The surface this binder covers is a patchwork of loops and short helical stretches on a disulfide bond formation protein from Bacillales. A serine and a tyrosine lie beside a pair of cysteines, a run of charged residues forms a second patch, and isoleucine, leucine and alanine side chains make up a nonpolar third.

Target sequence: MRAKWLWMTAVGSLLITVLTAWGWAAASSQDSKIVYVFSDSCGYCQTFRPTLETVLQEYPQTSVERLDIREERDLKEALRLGAEATPTIFVVRDGTVMDKLEGDVAEAVLRSFFQKKS

The starting design is a helical minibinder of 83 residues: GAVEDFLRRFRRRRGGRPPLSEETLRDYRQIARLMLDAAERDPRAALPTLEEFARLFARSNPSPDHQEFIRFLYLDVRAAVLQ

Backbone model:
Amino acid sequence: MRAKWLWMTAVGSLLITVLTAWGWAAASSQDSKIVYVFSDSCGYCQTFRPTLETVLQEYPQTSVERLDIREERDLKEALRLGAEATPTIFVVRDGTVMDKLEGDVAEAVLRSFFQKKS
Amino acid sequence: GAVEDFLRRFRRRRGGRPPLSEETLRDYRQIARLMLDAAERDPRAALPTLEEFARLFARSNPSPDHQEFIRFLYLDVRAAVLQ
């Protein structure tokens, strides 16, 4: 009687732990991606591009989606995410904006932004 | 086609100013294609798209030439929609 109860509680706790861990792992392992909103013709974007390229070399595993606002689909997606200027970088998880960095920011600011994402 | 006709009118509007670089012309052609193709497909829908683009671009430190180009393009698309 006690052995069955201990097994039932141990199995139940293991299943709950596995299911919650699976749920947490699935949520935490759902890929965050970087969405970079730009136009090659914007003044801030021209200055920002080498900064972004430098930082991205430090995060080669990071998925980056590029939205060129000169393309209609990309413009509409950028507006849906809440872009108000270019350049803008979003962290997106499950289609939800988790964080936003607007402007031609310094390399250190951008690096800090990427460190928080990881 | 419509994109090249627009660019010809814009270049004529510039008068005697120095010619646009090839890089700048490629950029302007891409923007004009975006807006004029939208206007051909659905004139009533094109103006909101151009206005959204122009609003984003205005906050992105555009050069004076780019600002003039976007304004001229907007006026051209608006004229087409109002006819």

All structures and outcomes here are computed predictions, and none has been tested by experiment.

At the start, binder helix 2 faces the target's Ser41 and its charged run of Arg70, Glu71 and Glu72. Helix 3 lies across target Ile69, Leu75, Leu79 and the loop from Ala83 to Thr86. Each candidate is made from the best design so far, called the incumbent, and is compared with it. Edits carry forward only when a candidate ranks higher.

## Candidate 1: D27E

Binder Asp27, in helix 2, hydrogen-bonds to target Ser41 and forms a salt bridge with target Arg70. D27E keeps the charge and adds one methylene group. Predicted affinity is much lower.

Glu27 still reaches both partners and even adds a hydrogen bond to the Ser41 backbone, but binder Gln30 loses its hydrogen bond to Arg70. The longer acid may disturb the way these neighbours share the arginine.

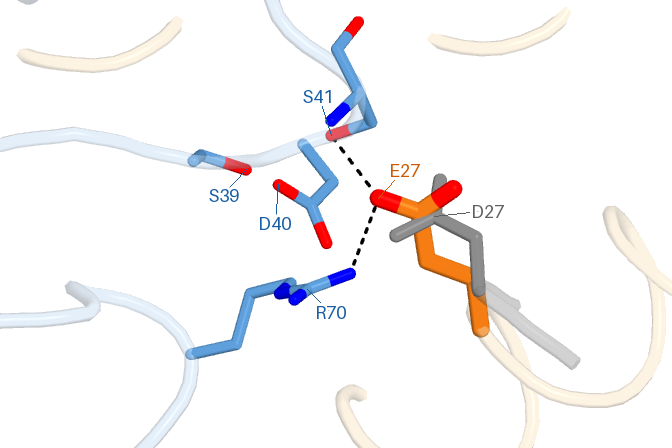
D27E, with the old side chain in gray, the new one in orange, and target Ser39, Asp40, Ser41 and Arg70 in blue. The close-ups each come from a single predicted structure, whose polar contacts are dashed; some don't hold up in repeat predictions, and the text doesn't count them.

## Candidate 2: T49H

T49H puts an imidazole ring in helix 3, where binder Thr49 only grazes target Leu75. The candidate ranks far below the incumbent.

No reliable bound arrangement is predicted, so there are no new contacts to read. One possibility is that the space beside Leu75 admits a threonine but is too tight for a ring.

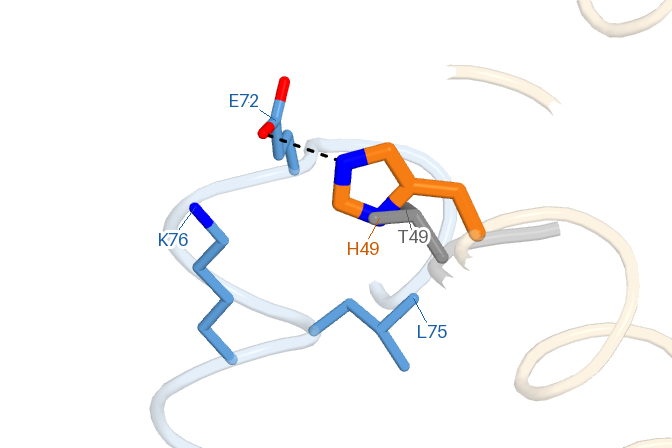
T49H beside target Glu72, Leu75 and Lys76.

## Candidate 3: L34V

Binder Leu34, in helix 2, rests against target Arg70 and Glu72, and L34V shortens it by one carbon. The result is a much lower predicted affinity.

Val34 only brushes the charged run. Binder Gln30 also loses its hold on Arg70, and binder Asp27 no longer sits snugly against target Ser41. Charged side chains have hydrocarbon stems that offer packing surface, and valine is probably too short to use them.

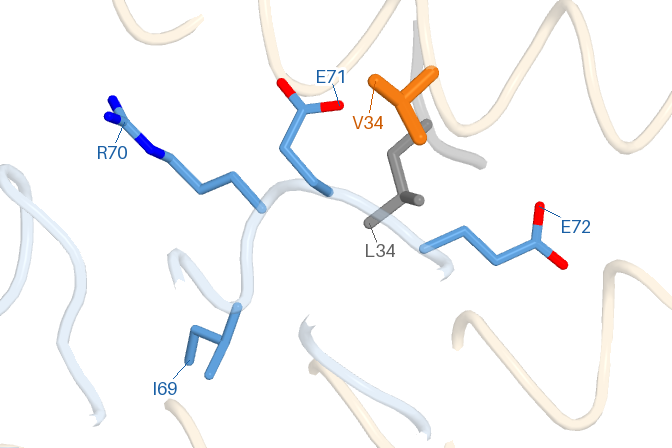
L34V with target Ile69, Arg70, Glu71 and Glu72.

## Candidate 4: D27Y

D27Y exchanges the binder aspartate that links target Ser41 and Arg70 for a neutral aromatic residue. This design ranks far lower.

Its position on the target is uncertain. Tyrosine cannot make the salt bridge and needs much more room. Taken with D27E, this suggests that the site prefers a short side chain, probably an acidic one.

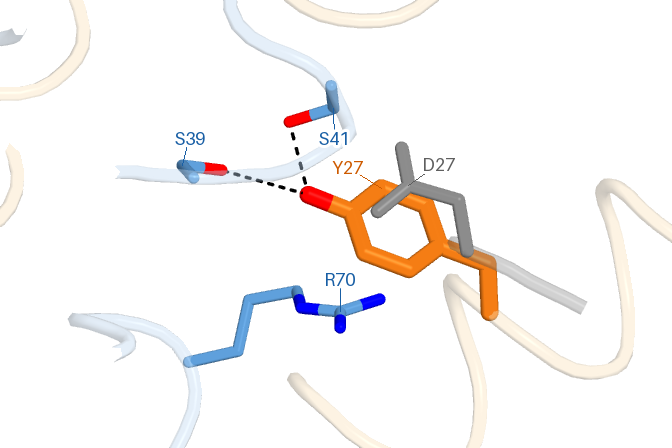
D27Y near target Ser39, Ser41 and Arg70.

## Candidate 5: F53Y

In helix 3, binder Phe53 lies against target Ile69 and Leu75. F53Y adds a hydroxyl to the tip of its ring. Predicted affinity is higher, and this candidate becomes the incumbent.

Tyr53 hydrogen-bonds to target Glu72 while its ring meets target Leu75 and Leu79. Binder Phe57 shifts from target Ser41 to Ile69 and Leu75. Tyrosine seems to suit this border between polar and nonpolar surface because it can serve both sides.

There are apparent costs as well. Binder Ile31 and Ser60 lose contact with target Arg70 and Cys42, respectively, and binder Arg41 comes near the like charge of target Lys76.

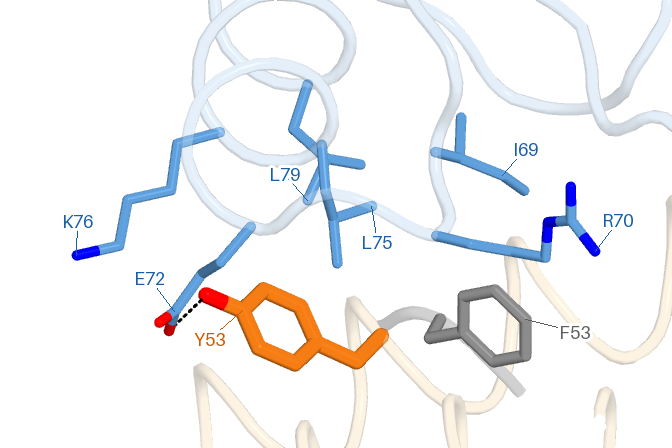
F53Y among target Ile69, Glu72, Leu75, Lys76 and Leu79.

## Candidate 6: E52P

Binder Glu52, in helix 3, leans on target Leu79. E52P replaces the acid with proline's compact ring. The ranking is essentially unchanged, so the incumbent keeps Glu52.

Pro52 holds the same contact, and binder Phe57 gains one with target Arg70. Leucine offers no partner for a charge, which may be why the acid is dispensable. Proline often disrupts helices but appears to be tolerated here.

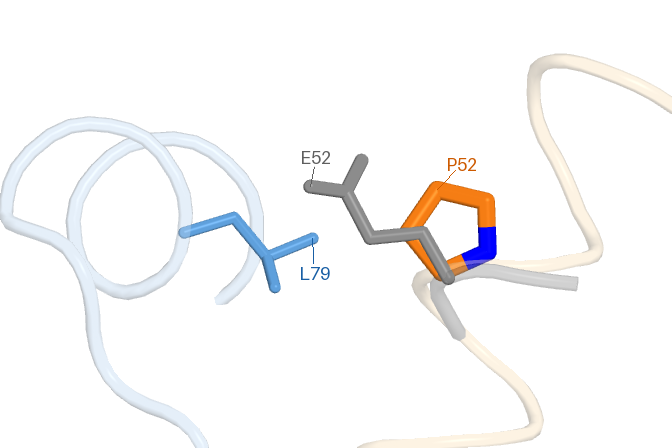
E52P next to target Leu79.

## Candidate 7: Q30R

Q30R brings a positive charge to helix 2, where binder Gln30 lies along target Arg70 and hydrogen-bonds to it. Predicted affinity stays about level, and the edit is not adopted.

Arg30 forms a salt bridge with target Glu71, but it also sits against the positive Arg70 without the former hydrogen bond. The gain and the cost plausibly cancel.

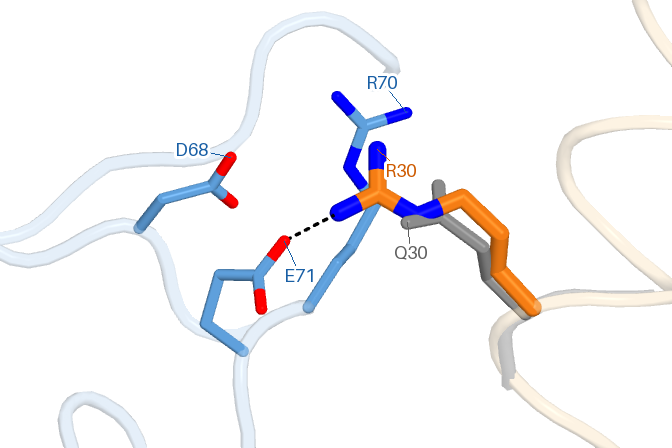
Q30R facing target Asp68, Arg70 and Glu71.

## Candidate 8: L56Q

Binder Leu56, in helix 3, nestles among target Ile69, Leu79, Glu84 and Ala85. L56Q substitutes a polar side chain of similar size. The candidate ranks much lower.

The prediction gives no dependable placement for the binder. An amide buried in a largely nonpolar hollow gives up hydrogen bonds to water and finds few replacements, which is a likely cause.

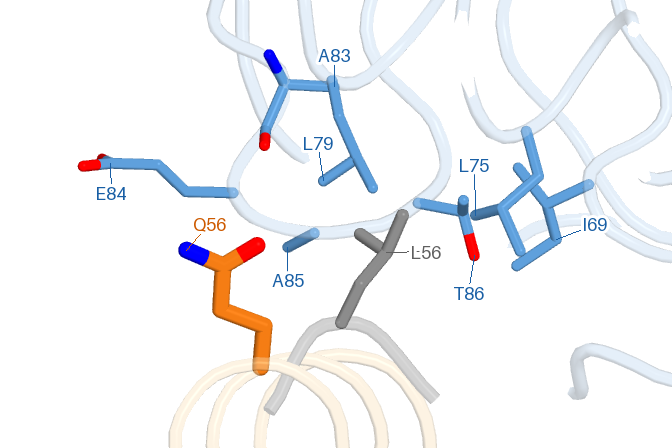
L56Q laid onto the incumbent's pose, with target Ile69, Leu75, Leu79 and Ala83 to Thr86.

## Candidate 9: S60D

At the end of helix 3, binder Ser60 touches target Thr86 and hydrogen-bonds to it. S60D makes the side chain larger and negative. Predicted affinity comes out far lower.

The complex is too uncertain to interpret in detail. The helix approaches the target loop closely here, so a carboxylate may be both crowded and cut off from water.

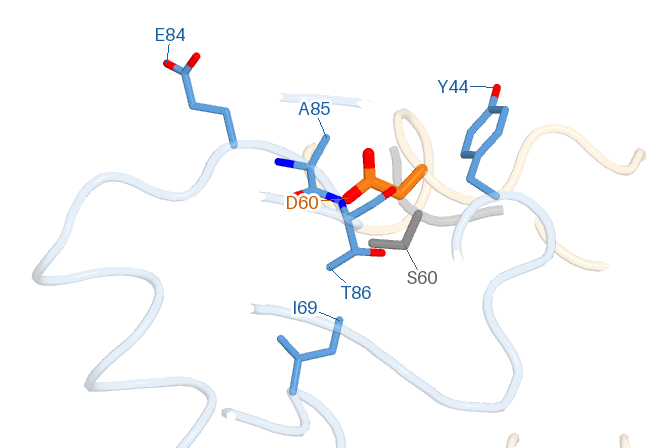
S60D superposed on the incumbent's pose, near target Tyr44, Glu84, Ala85 and Thr86.

## Candidate 10: L56Q+F57W+R59L

Three helix 3 residues change in L56Q+F57W+R59L. Binder Leu56 fills the hollow by target Ile69 and Leu79, and binder Phe57 covers target Ile69 and Leu75. Binder Arg59 lies on target Glu84 and Ala85, with a hydrogen bond to the Glu84 backbone and a salt bridge to target Glu102. The combination ranks far lower.

No clear binding mode emerges. L56Q alone is already enough for a large drop, so this candidate says little about the other two edits.

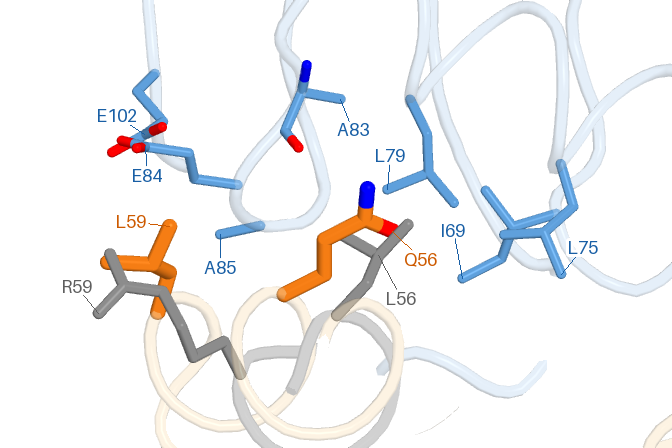
L56Q and R59L laid onto the incumbent's pose, with target Ile69, Leu79, Glu84, Ala85 and Glu102.

## Candidate 11: D27E+R41K+E52R

D27E+R41K+E52R alters three charged binder residues. Asp27 engages target Ser41 and Arg70, Arg41 pairs with target Glu72, and Glu52 touches target Leu79. Together the edits leave predicted affinity much lower.

Glu27 keeps a hydrogen bond to Ser41 but has no salt bridge. Lys41 loses Glu72 while staying near the positive target Lys76, and binder Gln30 and Tyr53 lose their hydrogen bonds too. Arg52 adds one to the Leu79 backbone. The thinner polar network probably explains the drop, although no single edit can be blamed.

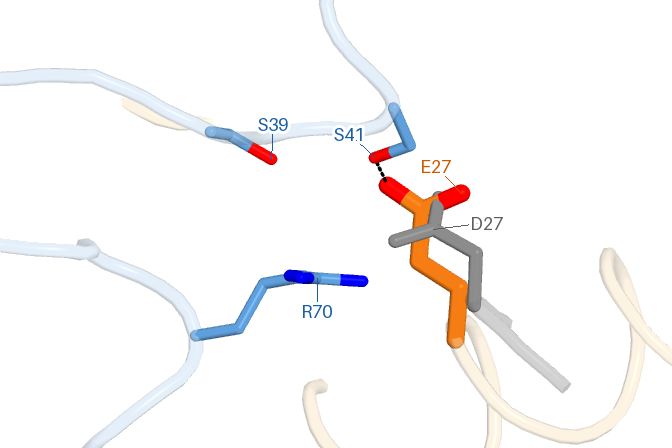
D27E with target Ser39, Ser41 and Arg70.

## Candidate 12: D27L+Q30Y+N61K

Binder Asp27 and Gln30 both hold target Arg70. Asp27 also bonds to target Ser41, which the binder's loop residue Asn61 only skims. D27L+Q30Y+N61K replaces all three, and the design falls far below the incumbent in rank.

The binder cannot be placed with confidence. Losing the aspartate fits the earlier results at position 27, but the other edits may contribute.

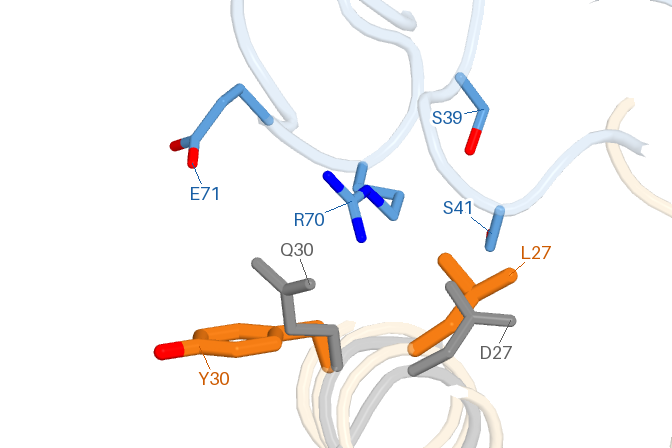
D27L and Q30Y overlaid on the incumbent's pose, beside target Ser41, Arg70 and Glu71.

## Candidate 13: L56W

L56W sets the largest aromatic side chain where binder Leu56 meets target Ile69, Leu79, Glu84 and Ala85. Predicted affinity is far lower.

There is no trustworthy model of the new contacts. Tryptophan is largely nonpolar, so its bulk is the likelier problem. Read alongside L56Q, the result suggests that this hollow selects for both shape and hydrophobicity.

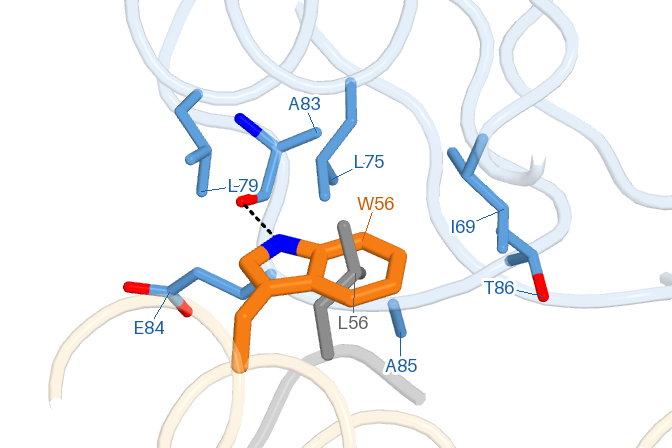
L56W among target Ile69, Leu75, Leu79 and Ala83 to Thr86.

## Candidate 14: E52I+L56Y+N61S

E52I+L56Y+N61S changes the binder's Glu52 on target Leu79, its Leu56 in the adjoining hollow, and its Asn61 at the fringe of target Ser41. This candidate ranks much lower.

How it would sit on the target is unresolved. Tyrosine at 56 is both bulkier and more polar than leucine, which makes it the natural suspect, though its effect is not isolated.

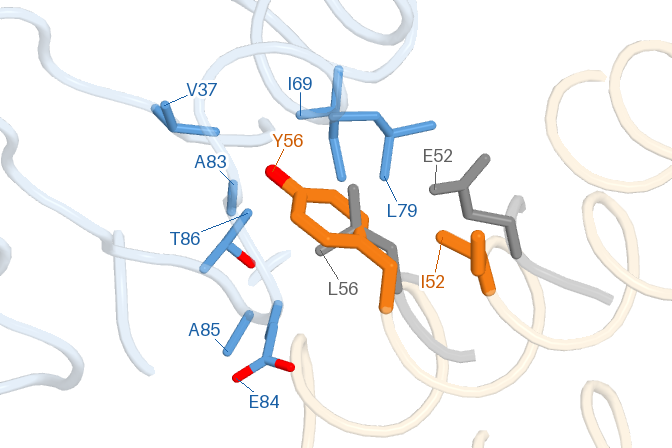
L56Y and E52I near target Ile69, Leu79 and Ala83 to Thr86.

## Candidate 15: E52F

E52F offers an aromatic ring to target Leu79, the residue that binder Glu52 touches. A much lower predicted affinity follows.

No convincing complex is obtained, so contacts cannot explain the result. Because proline is tolerated here, loss of the charge is an unlikely cause, and the ring may simply be too large.

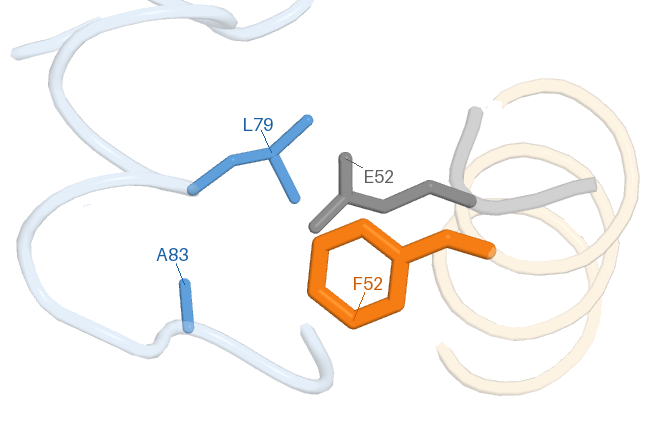
E52F beside target Leu79 and Ala83.

## Candidate 16: L34I

Binder Leu34 contacts target Arg70 and Glu72. L34I keeps its size but moves the branch point closer to the backbone. The candidate ranks higher and takes over as incumbent, carrying F53Y+L34I.

Ile34 retains both contacts and adds target Glu71, although binder Ser60 loses its hydrogen bond to target Thr86. Valine branches at the same point and ranks far lower in the starting design, so the benefit probably needs both this shape and isoleucine's extra carbon.

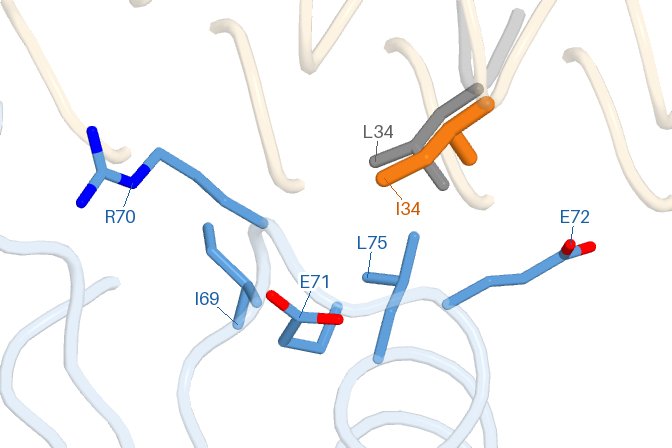
L34I against target Arg70, Glu71 and Glu72, with Ile69 and Leu75 nearby.

## Candidate 17: R71V

The binder's Arg71, in helix 4, has no lasting contact with the target. R71V makes it short and nonpolar. Predicted affinity is much lower than the incumbent's.

The bound arrangement becomes uncertain, and interface contacts offer no explanation. Valine favors helices less than arginine does, so the effect may come through the binder's own fold.

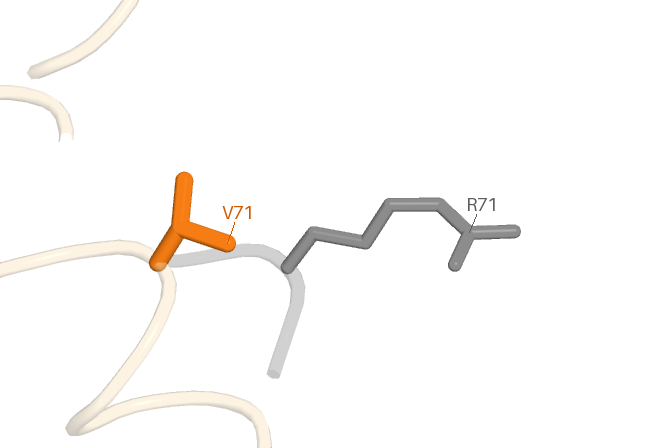
R71V, with no target residue close enough to be drawn.

## Candidate 18: Q30R+E52P+P62S

In the incumbent, Gln30 hydrogen-bonds to target Arg70, Glu52 leans on target Leu79, and the loop residue Pro62 rests on target Tyr44. Q30R+E52P+P62S edits all three. Predicted affinity is higher, and the whole set carries forward.

Arg30 forms salt bridges with target Asp68 and Glu71 and a hydrogen bond to the Arg70 backbone, which may outweigh the repulsion between the two arginines. Pro52 stays on Leu79, Ser62 makes only glancing contact with Tyr44, and binder Arg59 loses its hydrogen bond to the backbone of target Glu84.

Credit belongs to the combination. Q30R and E52P each make little difference alone in the earlier incumbent with Leu34, and P62S is never tried by itself.

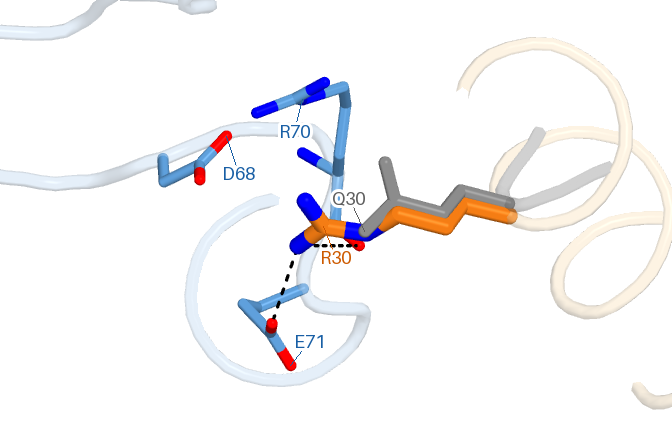
Q30R with target Asp68, Arg70 and Glu71.

## Candidate 19: R59M

Binder Arg59 now simply lies against target Ala85. R59M keeps a long, flexible side chain but removes the charge. The design ranks far lower, and the incumbent stands.

The variant has no well-defined position on the target, and the Ala85 contact hardly accounts for so large a change. Arginine may supply a longer-range attraction to target Glu84 and Glu102.

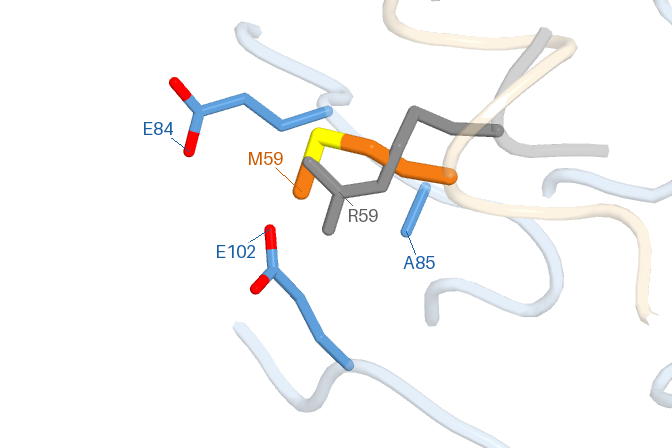
R59M near target Glu84, Ala85 and Glu102.

## The final design

The best design overall is candidate 18, which carries Q30R+L34I+E52P+F53Y+P62S. It ranks far higher than the start, and its interface is predicted with confidence.

Final sequence: GAVEDFLRRFRRRRGGRPPLSEETLRDYRRIARIMLDAAERDPRAALPTLEPYARLFARSNSSPDHQEFIRFLYLDVRAAVLQ

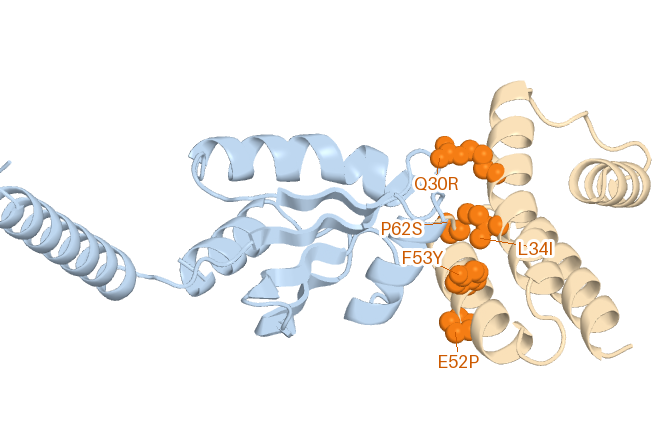
The whole final complex, with the target in pale blue, the binder in pale orange, and side chains that differ from the start as orange spheres.

## What this target wants from a binder

On binder helix 3, the predictions favor closely fitted nonpolar side chains. Leu56 occupies the hollow formed by target Ile69, Leu75, Leu79 and Ala83 to Ala85, with binder Phe57 alongside. Tyrosine at 53 covers the edge of that patch and hydrogen-bonds to target Glu72. Along the target loop, a small serine at 60 and an arginine at 59 are preferred to the alternatives tried, while position 52 accepts glutamate or proline.

On binder helix 2, they favor the appropriate reach as well as charge. A short aspartate at 27 links target Ser41 and Arg70, and isoleucine at 34 spans the charged run. Binder Arg41 pairs with target Glu72, and binder Arg30 with target Asp68 and Glu71, though Arg30 accompanies a gain only in combination with other edits.

The predictions argue against polar or oversized residues at 56, large rings at 49 and 52, a longer side chain at 27, a shorter one at 34, an acid at 60 and methionine at 59. They also discourage valine at binder position 71, away from the interface. At the closely fitted positions, a single carbon or hydroxyl can change predicted affinity, so even conservative edits deserve a look at the neighbouring contacts.